Target, outer membrane lipoprotein Omp16 from Nonlabens ulvanivorans: MTKKLFILFVLLSGVTFGQKEKVKESNQDYKDLAYIDAQKMYLSIVKNGYENKEVFEKLGDTYYYNNDYTNANIWYAKVFQYDAESIDRNYYFKYIQTLKAIRDYDKADEILDLYADVKGEDQYLDNYLNQPNYLEMIKRQSGRYEIKILR

Starting binder: MNILKRFFDALNSDEEKEKFREYIEKIQNTDDPMEIVSIIISLIIFLIDALMFDKDRGGSASGWFTEELYELFQQAKKFLEQ

Structure prediction before any mutation:
Amino acid sequence: MTKKLFILFVLLSGVTFGQKEKVKESNQDYKDLAYIDAQKMYLSIVKNGYENKEVFEKLGDTYYYNNDYTNANIWYAKVFQYDAESIDRNYYFKYIQTLKAIRDYDKADEILDLYADVKGEDQYLDNYLNQPNYLEMIKRQSGRYEIKILR
Amino acid sequence: MNILKRFFDALNSDEEKEKFREYIEKIQNTDDPMEIVSIIISLIIFLIDALMFDKDRGGSASGWFTEELYELFQQAKKFLEQ
């Protein structure tokens, strides 16, 4: 009870605002830096030992949408340590794309086979197989809206 | 200044506001400190998605959220270290 009340008090009181009361207007370029700022936050969470699938997914996304496929691959690989059925379909194709970007074609084929086993042979698999630039086309249209639609 | 009220007021839709209330209720109804931190991390992820990456949202209001989200996480971390 005491710890629960303490958490609620800290979250409600604004005590930290006394130290960081002003947000500088320099953050006005929010959209241009949003992925960098989100990445910093997610890295801090992971560095402090708070690991879960969703944090790894979001951290991978911050690299992926900045075209850093090498680092995105590192974090998506951690997502795939979780139960395959629990992983949303869009992360299968993002992970495959990062694997191909680092030229790990054998692992990319393995993940594609895993998709077919777990999600089935669906339209997303057909689109990937028949349209080599499909994932890049979807990424360019609207990464954030495309993510919401697929999840 | 109430950081949670600022986050709540910045959400644009009743659906987002209701989801925010659900996170707060989860924290209030959970006794396990590790689970509470997990819920707070989930809340931070939700706020990043709703406030920083929403293309329909204006740019100026979202600029202050970065430092406030960092402070929210630091408060949760500090709680567990006690």

Every structure and effect on binding described here is a computer prediction rather than a laboratory measurement.

## Design 1: S60G

Problem: Binder S60 sits in a loop with no steady target contact. I need a binder at least as good as the working design, for now the starting sequence. Does S60G clear that bar?

Solution: Yes, it is predicted to match it. G60 grazes target K22 and Y30, the binder shifts, and its Y70 loses target M41. The serine side chain seems dispensable, but the working design stays unchanged.

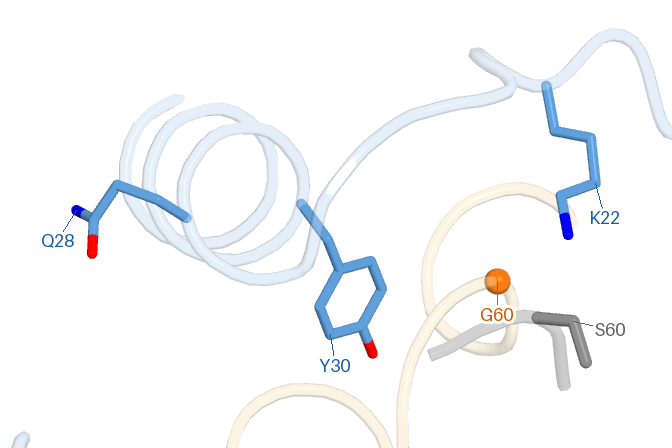
S60G near target K22, Q28 and Y30, with the old side chain gray, the new one orange and target residues blue. These views use one predicted model apiece and draw its polar contacts as dashes; the text counts only contacts that most of the models share.

## Design 2: L4F, M52L, G58D

Problem: Binder L4 rests against target L11 and L12. M52 touches target D37 and makes a backbone hydrogen bond to Y30, while loop residue G58 has no steady partner. Is binding lost with L4F, M52L and G58D?

Solution: No, predicted binding is preserved. F4 keeps both leucines, L52 keeps the backbone bond, and D58 brushes target E25 and N27. Binder D49 and F53 add contacts with target R151 and I147, without a clear benefit. Nothing is carried forward.

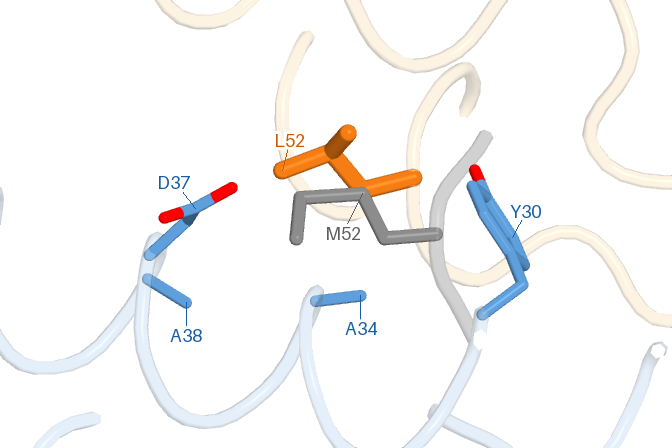
M52L with target Y30, A34, D37 and A38.

## Design 3: F53A

Problem: Binder F53, in helix 3, lies against target A34, Y35, A38 and R144, with a backbone hydrogen bond to R144. True or false: F53A would cost the binder some of its binding.

Solution: True, predicted binding falls, and the variant has no reliable placement. Alanine can still make backbone bonds, so the likely loss is the ring's broad nonpolar surface. F53 stays.

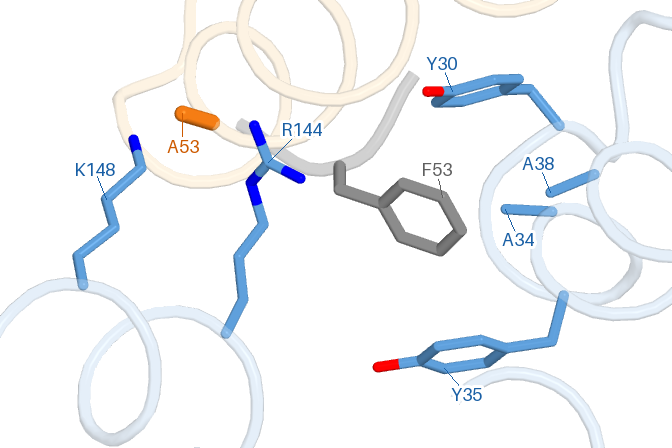
F53A, overlaid on the earlier pose, with target A34, Y35, A38 and R144.

## Design 4: I48T, M52L, G58D

Problem: Binder I48, in helix 3, meets target M41 and Y42. M52 contacts target Y30 and D37, and G58 is free. How does a variant with I48T, M52L and G58D stack up against the working design?

Solution: Behind it in predicted binding, with its position uncertain. M52L and G58D are tolerated in design 2, so the smaller, more polar threonine is the suspect in this setting, though it is not tested alone. The set is dropped.

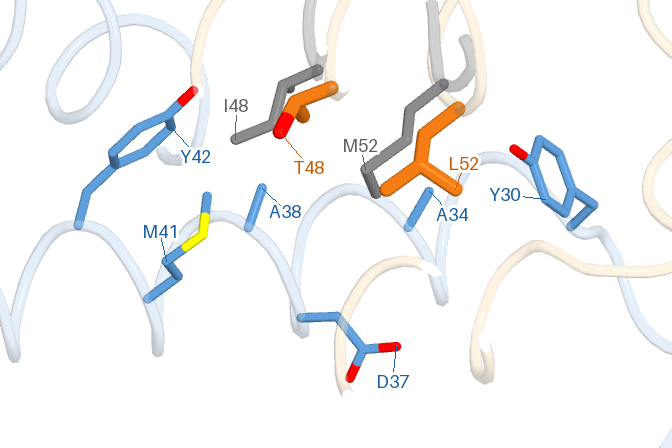
M52L and I48T with target Y30, D37, M41 and Y42.

## Design 5: L51F

Problem: Binder L51, in helix 3, only skims target Y30. True or false: compared with the working design, L51F changes binding very little.

Solution: False; modelled binding deteriorates, and no dependable complex emerges. So light a contact does not explain the loss, though the ring may crowd the binder's own helices. L51 stays.

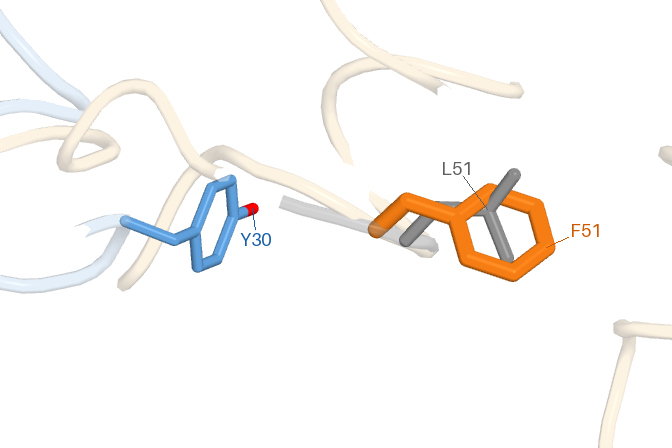
L51F, overlaid on the earlier pose, beside target Y30.

## Design 6: M52Y

Problem: Binder M52 leans on target D37 and bonds through its backbone to Y30. I need a binder at least as good as the working design. Does M52Y clear that bar?

Solution: Yes, the prediction puts it level. Y52 lies against target A34 instead, and binder Y70 picks up target K40. There appears to be room for a ring but no clear reward, so M52 remains.

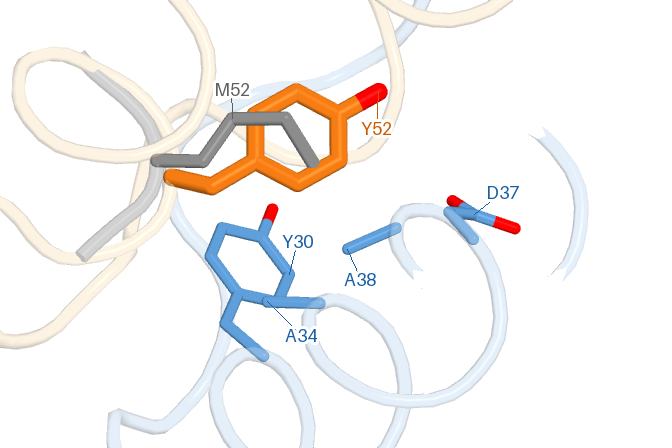
M52Y with target Y30, A34, D37 and A38.

## Design 7: L4F, L51F, G58D

Problem: Binder L4, in helix 1, touches target L11 and L12, L51 grazes target Y30, and G58 has no steady contact. Is binding lost with L4F, L51F and G58D?

Solution: Yes, computed binding declines, and the docking is uncertain. L51F is the probable cause, since it hurts alone and the other two are tolerated in design 2. None is kept.

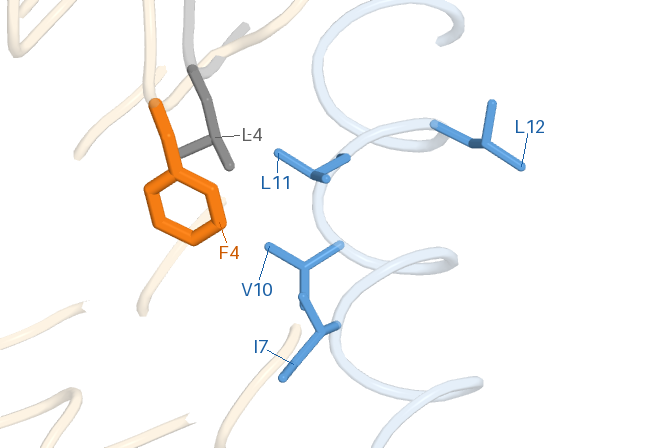
L4F with target I7, V10, L11 and L12.

## Design 8: M1I, P33I, L51M

Problem: Binder M1, P33 and L51 lightly touch target G14, K3 and Y30, respectively. True or false: M1I, P33I and L51M together would cost some binding.

Solution: True, binding is predicted to weaken, with no trustworthy arrangement. These faint contacts do not explain why. Losing the proline at the start of helix 3, or again changing L51, might disturb the fold. The working design stands.

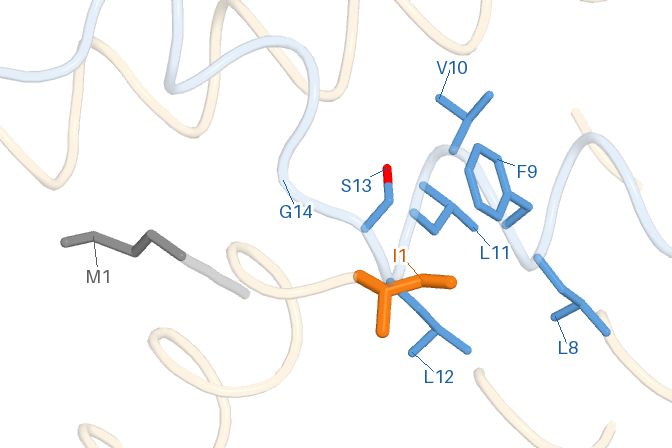
M1I, overlaid on the earlier pose, near target L8 through G14.

## Design 9: N2V, I41V, D56W

Problem: Binder N2 touches target L12, I41 in helix 3 nestles against target I45 and Y50, and loop residue D56 has no steady partner. How does the N2V, I41V, D56W variant stack up?

Solution: It is predicted to trail the working design and lacks a settled pose. Valine may leave a gap in a hydrophobic contact, or tryptophan may suit the loop poorly; the effects cannot be separated. All are discarded.

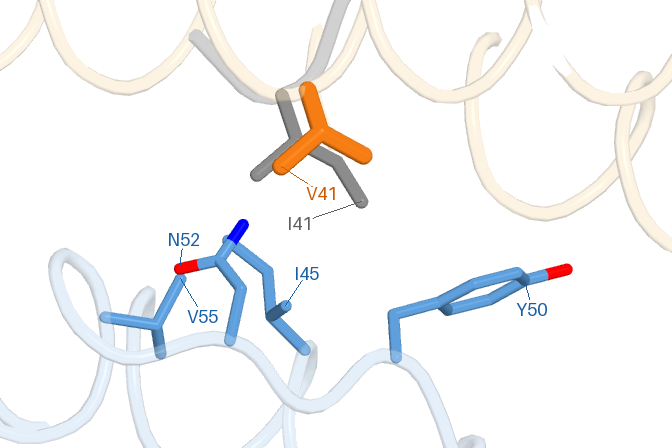
I41V, overlaid on the earlier pose, with target I45, Y50, N52 and V55.

## Design 10: R6K, M52L, F53G

Problem: Binder R6 brushes target F17, M52 meets target Y30 and D37, and F53 covers target A34, Y35, A38 and R144. True or false: R6K, M52L and F53G together change binding very little.

Solution: False; expected binding worsens, and the binder cannot be placed reliably. Glycine removes the ring and tends to destabilize helices, so F53G is the likeliest cause, in line with F53A. Nothing is adopted.

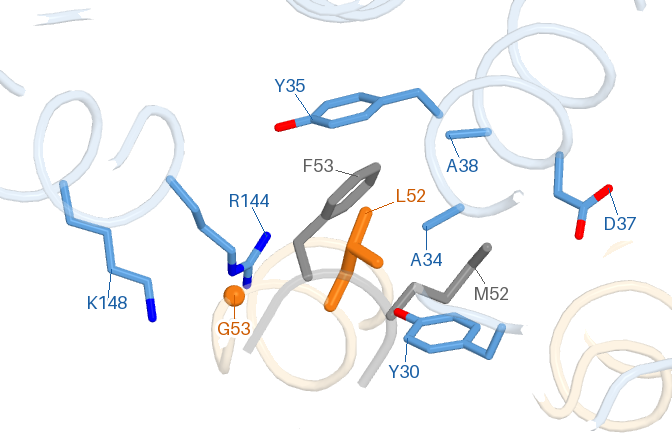
M52L and F53G, overlaid on the earlier pose, with target Y30, A34, Y35, A38 and R144.

## Design 11: M52L, G58D, K77L

Problem: Binder K77, in helix 4, touches and hydrogen-bonds to target N48. M52 contacts target Y30 and D37, and G58 is free. Does a variant with M52L, G58D and K77L at least equal the working design?

Solution: Yes, and it is predicted to surpass it. L77 trades the hydrogen bond for contact with both N48 and target Y50, L52 keeps its backbone bond, and D58 grazes target K24 and Y30. The binder moves, losing contacts with target K4, I7 and L12. Leucine against an aromatic ring plausibly helps, although K77L is not isolated. This becomes the working design.

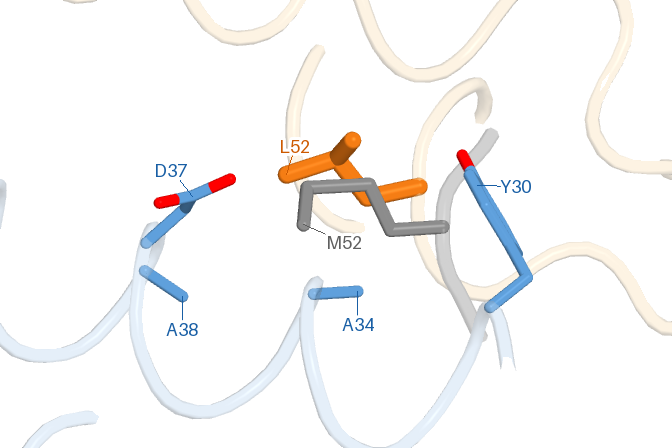
M52L with target Y30, A34, D37 and A38.

## Design 12: D49S, L69I, Y70A

Problem: Binder D49, in helix 3, forms a salt bridge with target K58. In helix 4, Y70 rests on target M41 and L69 skims it. Is binding lost with D49S, L69I and Y70A?

Solution: Yes, predicted binding drops, leaving no convincing complex. Serine cannot supply the charge and alanine covers far less than tyrosine, so either could be responsible. The set is dropped.

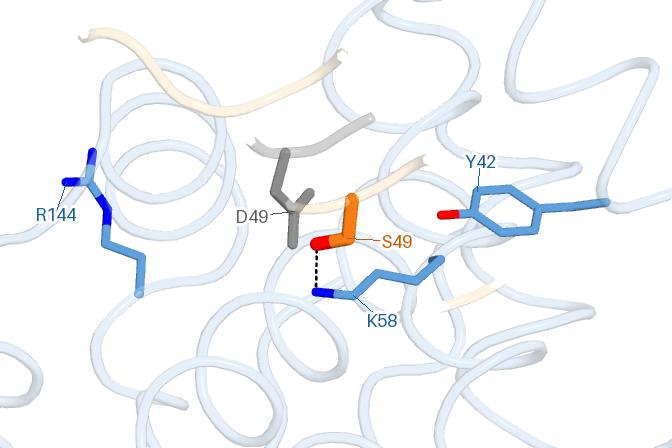
D49S with target Y42, K58 and R144.

## Design 13: E68Q, L72F, F73Y

Problem: In binder helix 4, E68 touches target F17, L72 has no steady contact, and F73 sits against target M41 and I45. True or false: E68Q, L72F and F73Y would cost some binding.

Solution: True, the predicted loss is large, and the placement is unreliable. A hydroxyl at 73 may fit its nonpolar surroundings poorly, but the added bulk at 72 or lost charge at 68 could also matter. None is kept.

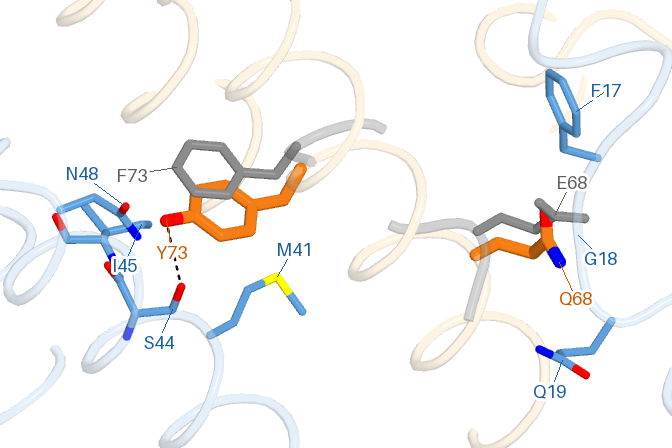
F73Y and E68Q with target F17, M41, S44, I45 and N48.

## Design 14: L52E

Problem: Binder L52 makes a backbone hydrogen bond to target Y30. How does L52E stack up against the working design?

Solution: Far behind it in modelled binding, with no credible pose. Methionine, leucine and tyrosine are all tolerated here, which points to charge. Glutamate may be costly to bury near target A34, or be repelled by target D37. L52 stays.

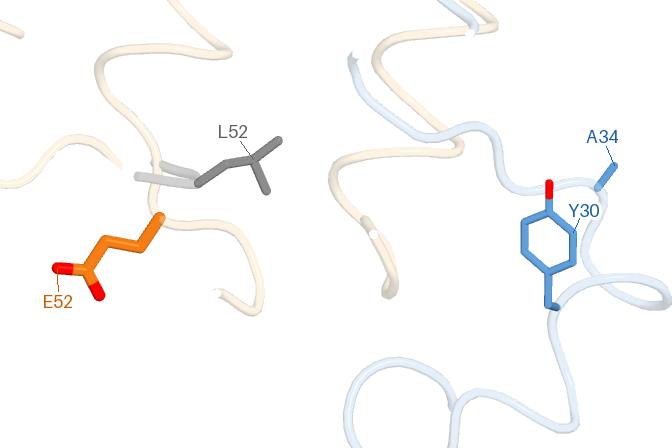
L52E with target Y30 and A34.

## Design 15: N12K, I48T, S60G

Problem: Binder loop residues N12 and S60 have no steady contacts, while I48 lies against target A38, M41 and Y42. True or false: N12K, I48T and S60G together change binding very little.

Solution: False; predicted binding improves greatly. T48 touches and hydrogen-bonds to target Y42, G60 grazes target K24, and K12 stays free. The binder resettles, gaining contacts with target K4, L8 and L12, while its L52 loses the bond to Y30 and its F53 leaves A34 and A38.

The new hydrogen bond may help, but I48T is also part of the loss in design 4, so any benefit seems to depend on the surrounding sequence. All three mutations enter the working design.

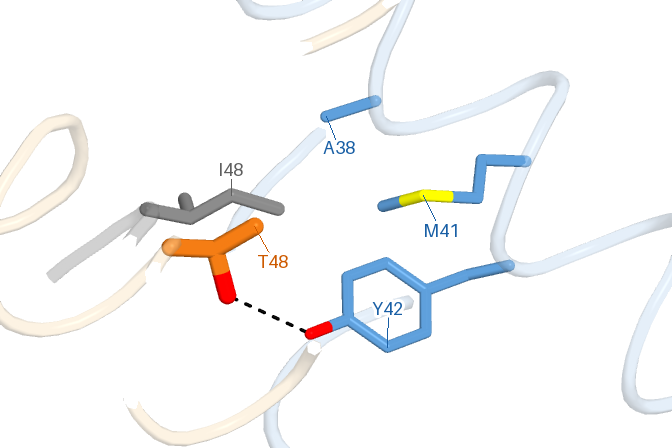
I48T with target A38, M41 and Y42.

## Design 16: F53L, F73W, L77H

Problem: Binder F53 now meets target Y35, K58, D61, T62 and Y65. F73 touches target S44, I45 and Y50, and L77 touches target N48. Does a variant with F53L, F73W and L77H at least equal the working design?

Solution: No, it falls far short in the prediction. W73 and H77 keep those partners and add hydrogen bonds to S44 and N48. But L53 reaches only target A34, Y35 and A38, and the shifted binder's T48 loses Y42 in exchange for M41. The extra bonds apparently cannot offset these losses. None is adopted.

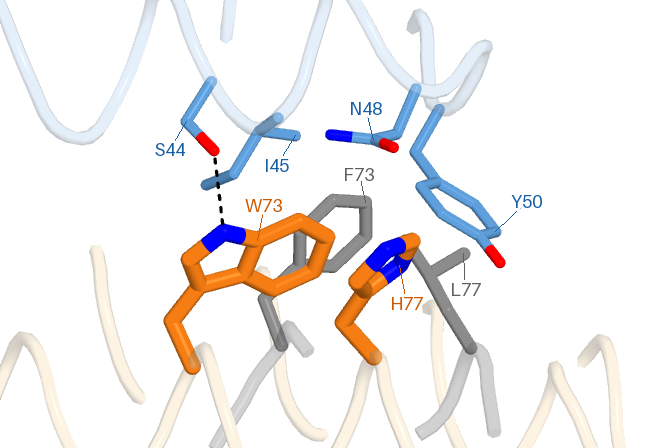
F73W and L77H with target S44, I45, N48 and Y50.

## Design 17: T66I

Problem: Binder T66, in helix 4, makes only glancing contact with target A34, D37, A38 and M41. Is binding lost with T66I?

Solution: No, the prediction is a gain. I66 settles against D37 and A38. Binder I44 gains target I45, and Y70 gains target S44 as Q74 loses its hydrogen bond there. Isoleucine is branched like threonine but larger and nonpolar, so it probably fills the space better. T66I joins the working design.

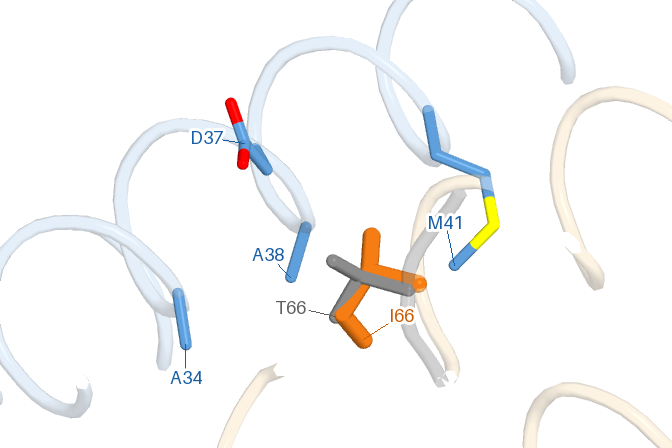
T66I with target A34, D37, A38 and M41.

## Design 18: D31E, D49K, L69I

Problem: Binder D31, in a loop, and D49 form salt bridges with target K4 and K58, respectively. L69 rests on target M41. True or false: D31E, D49K and L69I would cost some binding.

Solution: True, computed binding falls sharply. The binder shifts and both bridges vanish, with E31 and K49 only grazing their partners, while I69 keeps M41. Placing lysine opposite lysine is the likeliest problem, though the longer glutamate or L69I may contribute. The working design stands.

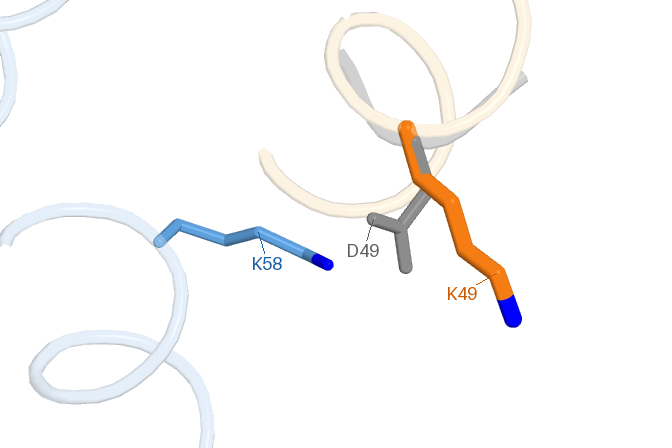
D49K beside target K58.

## What this target favors

The best design overall is design 17, which carries N12K, I48T, M52L, G58D, S60G, T66I and K77L. Its modelled interface is confident, and its predicted binding is far better than the starting binder's.

Final sequence: MNILKRFFDALKSDEEKEKFREYIEKIQNTDDPMEIVSIIISLIIFLTDALLFDKDRDGGASGWFIEELYELFQQALKFLEQ

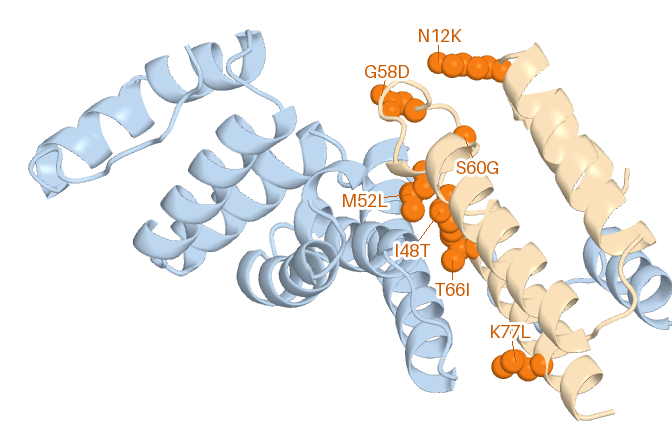
The final complex, with the target pale blue, the binder pale orange and side chains that differ from the start as orange spheres.

The predictions favor a largely nonpolar face on binder helices 3 and 4. Binder I41, I44, I45, L69, Y70 and F73 cover the patch around target M41, Y42, I45 and Y50, with L77 beside target N48. Single mutations give the clearest guidance: a large ring at 53, an uncharged side chain at 52, leucine over phenylalanine at 51, and isoleucine over threonine at 66.

Evidence for the polar contacts comes from combined mutations and is less certain. It favors aspartates at binder 31 and 49, facing target K4 and K58, and threonine at 48 where it can hydrogen-bond to target Y42. Binder D58 also ends up paired with target K31.

The predictions argue against shrinking binder F53 or putting glutamate at 52 and, more tentatively, against removing the negative charge at 49 or replacing F73 with a larger, more polar ring.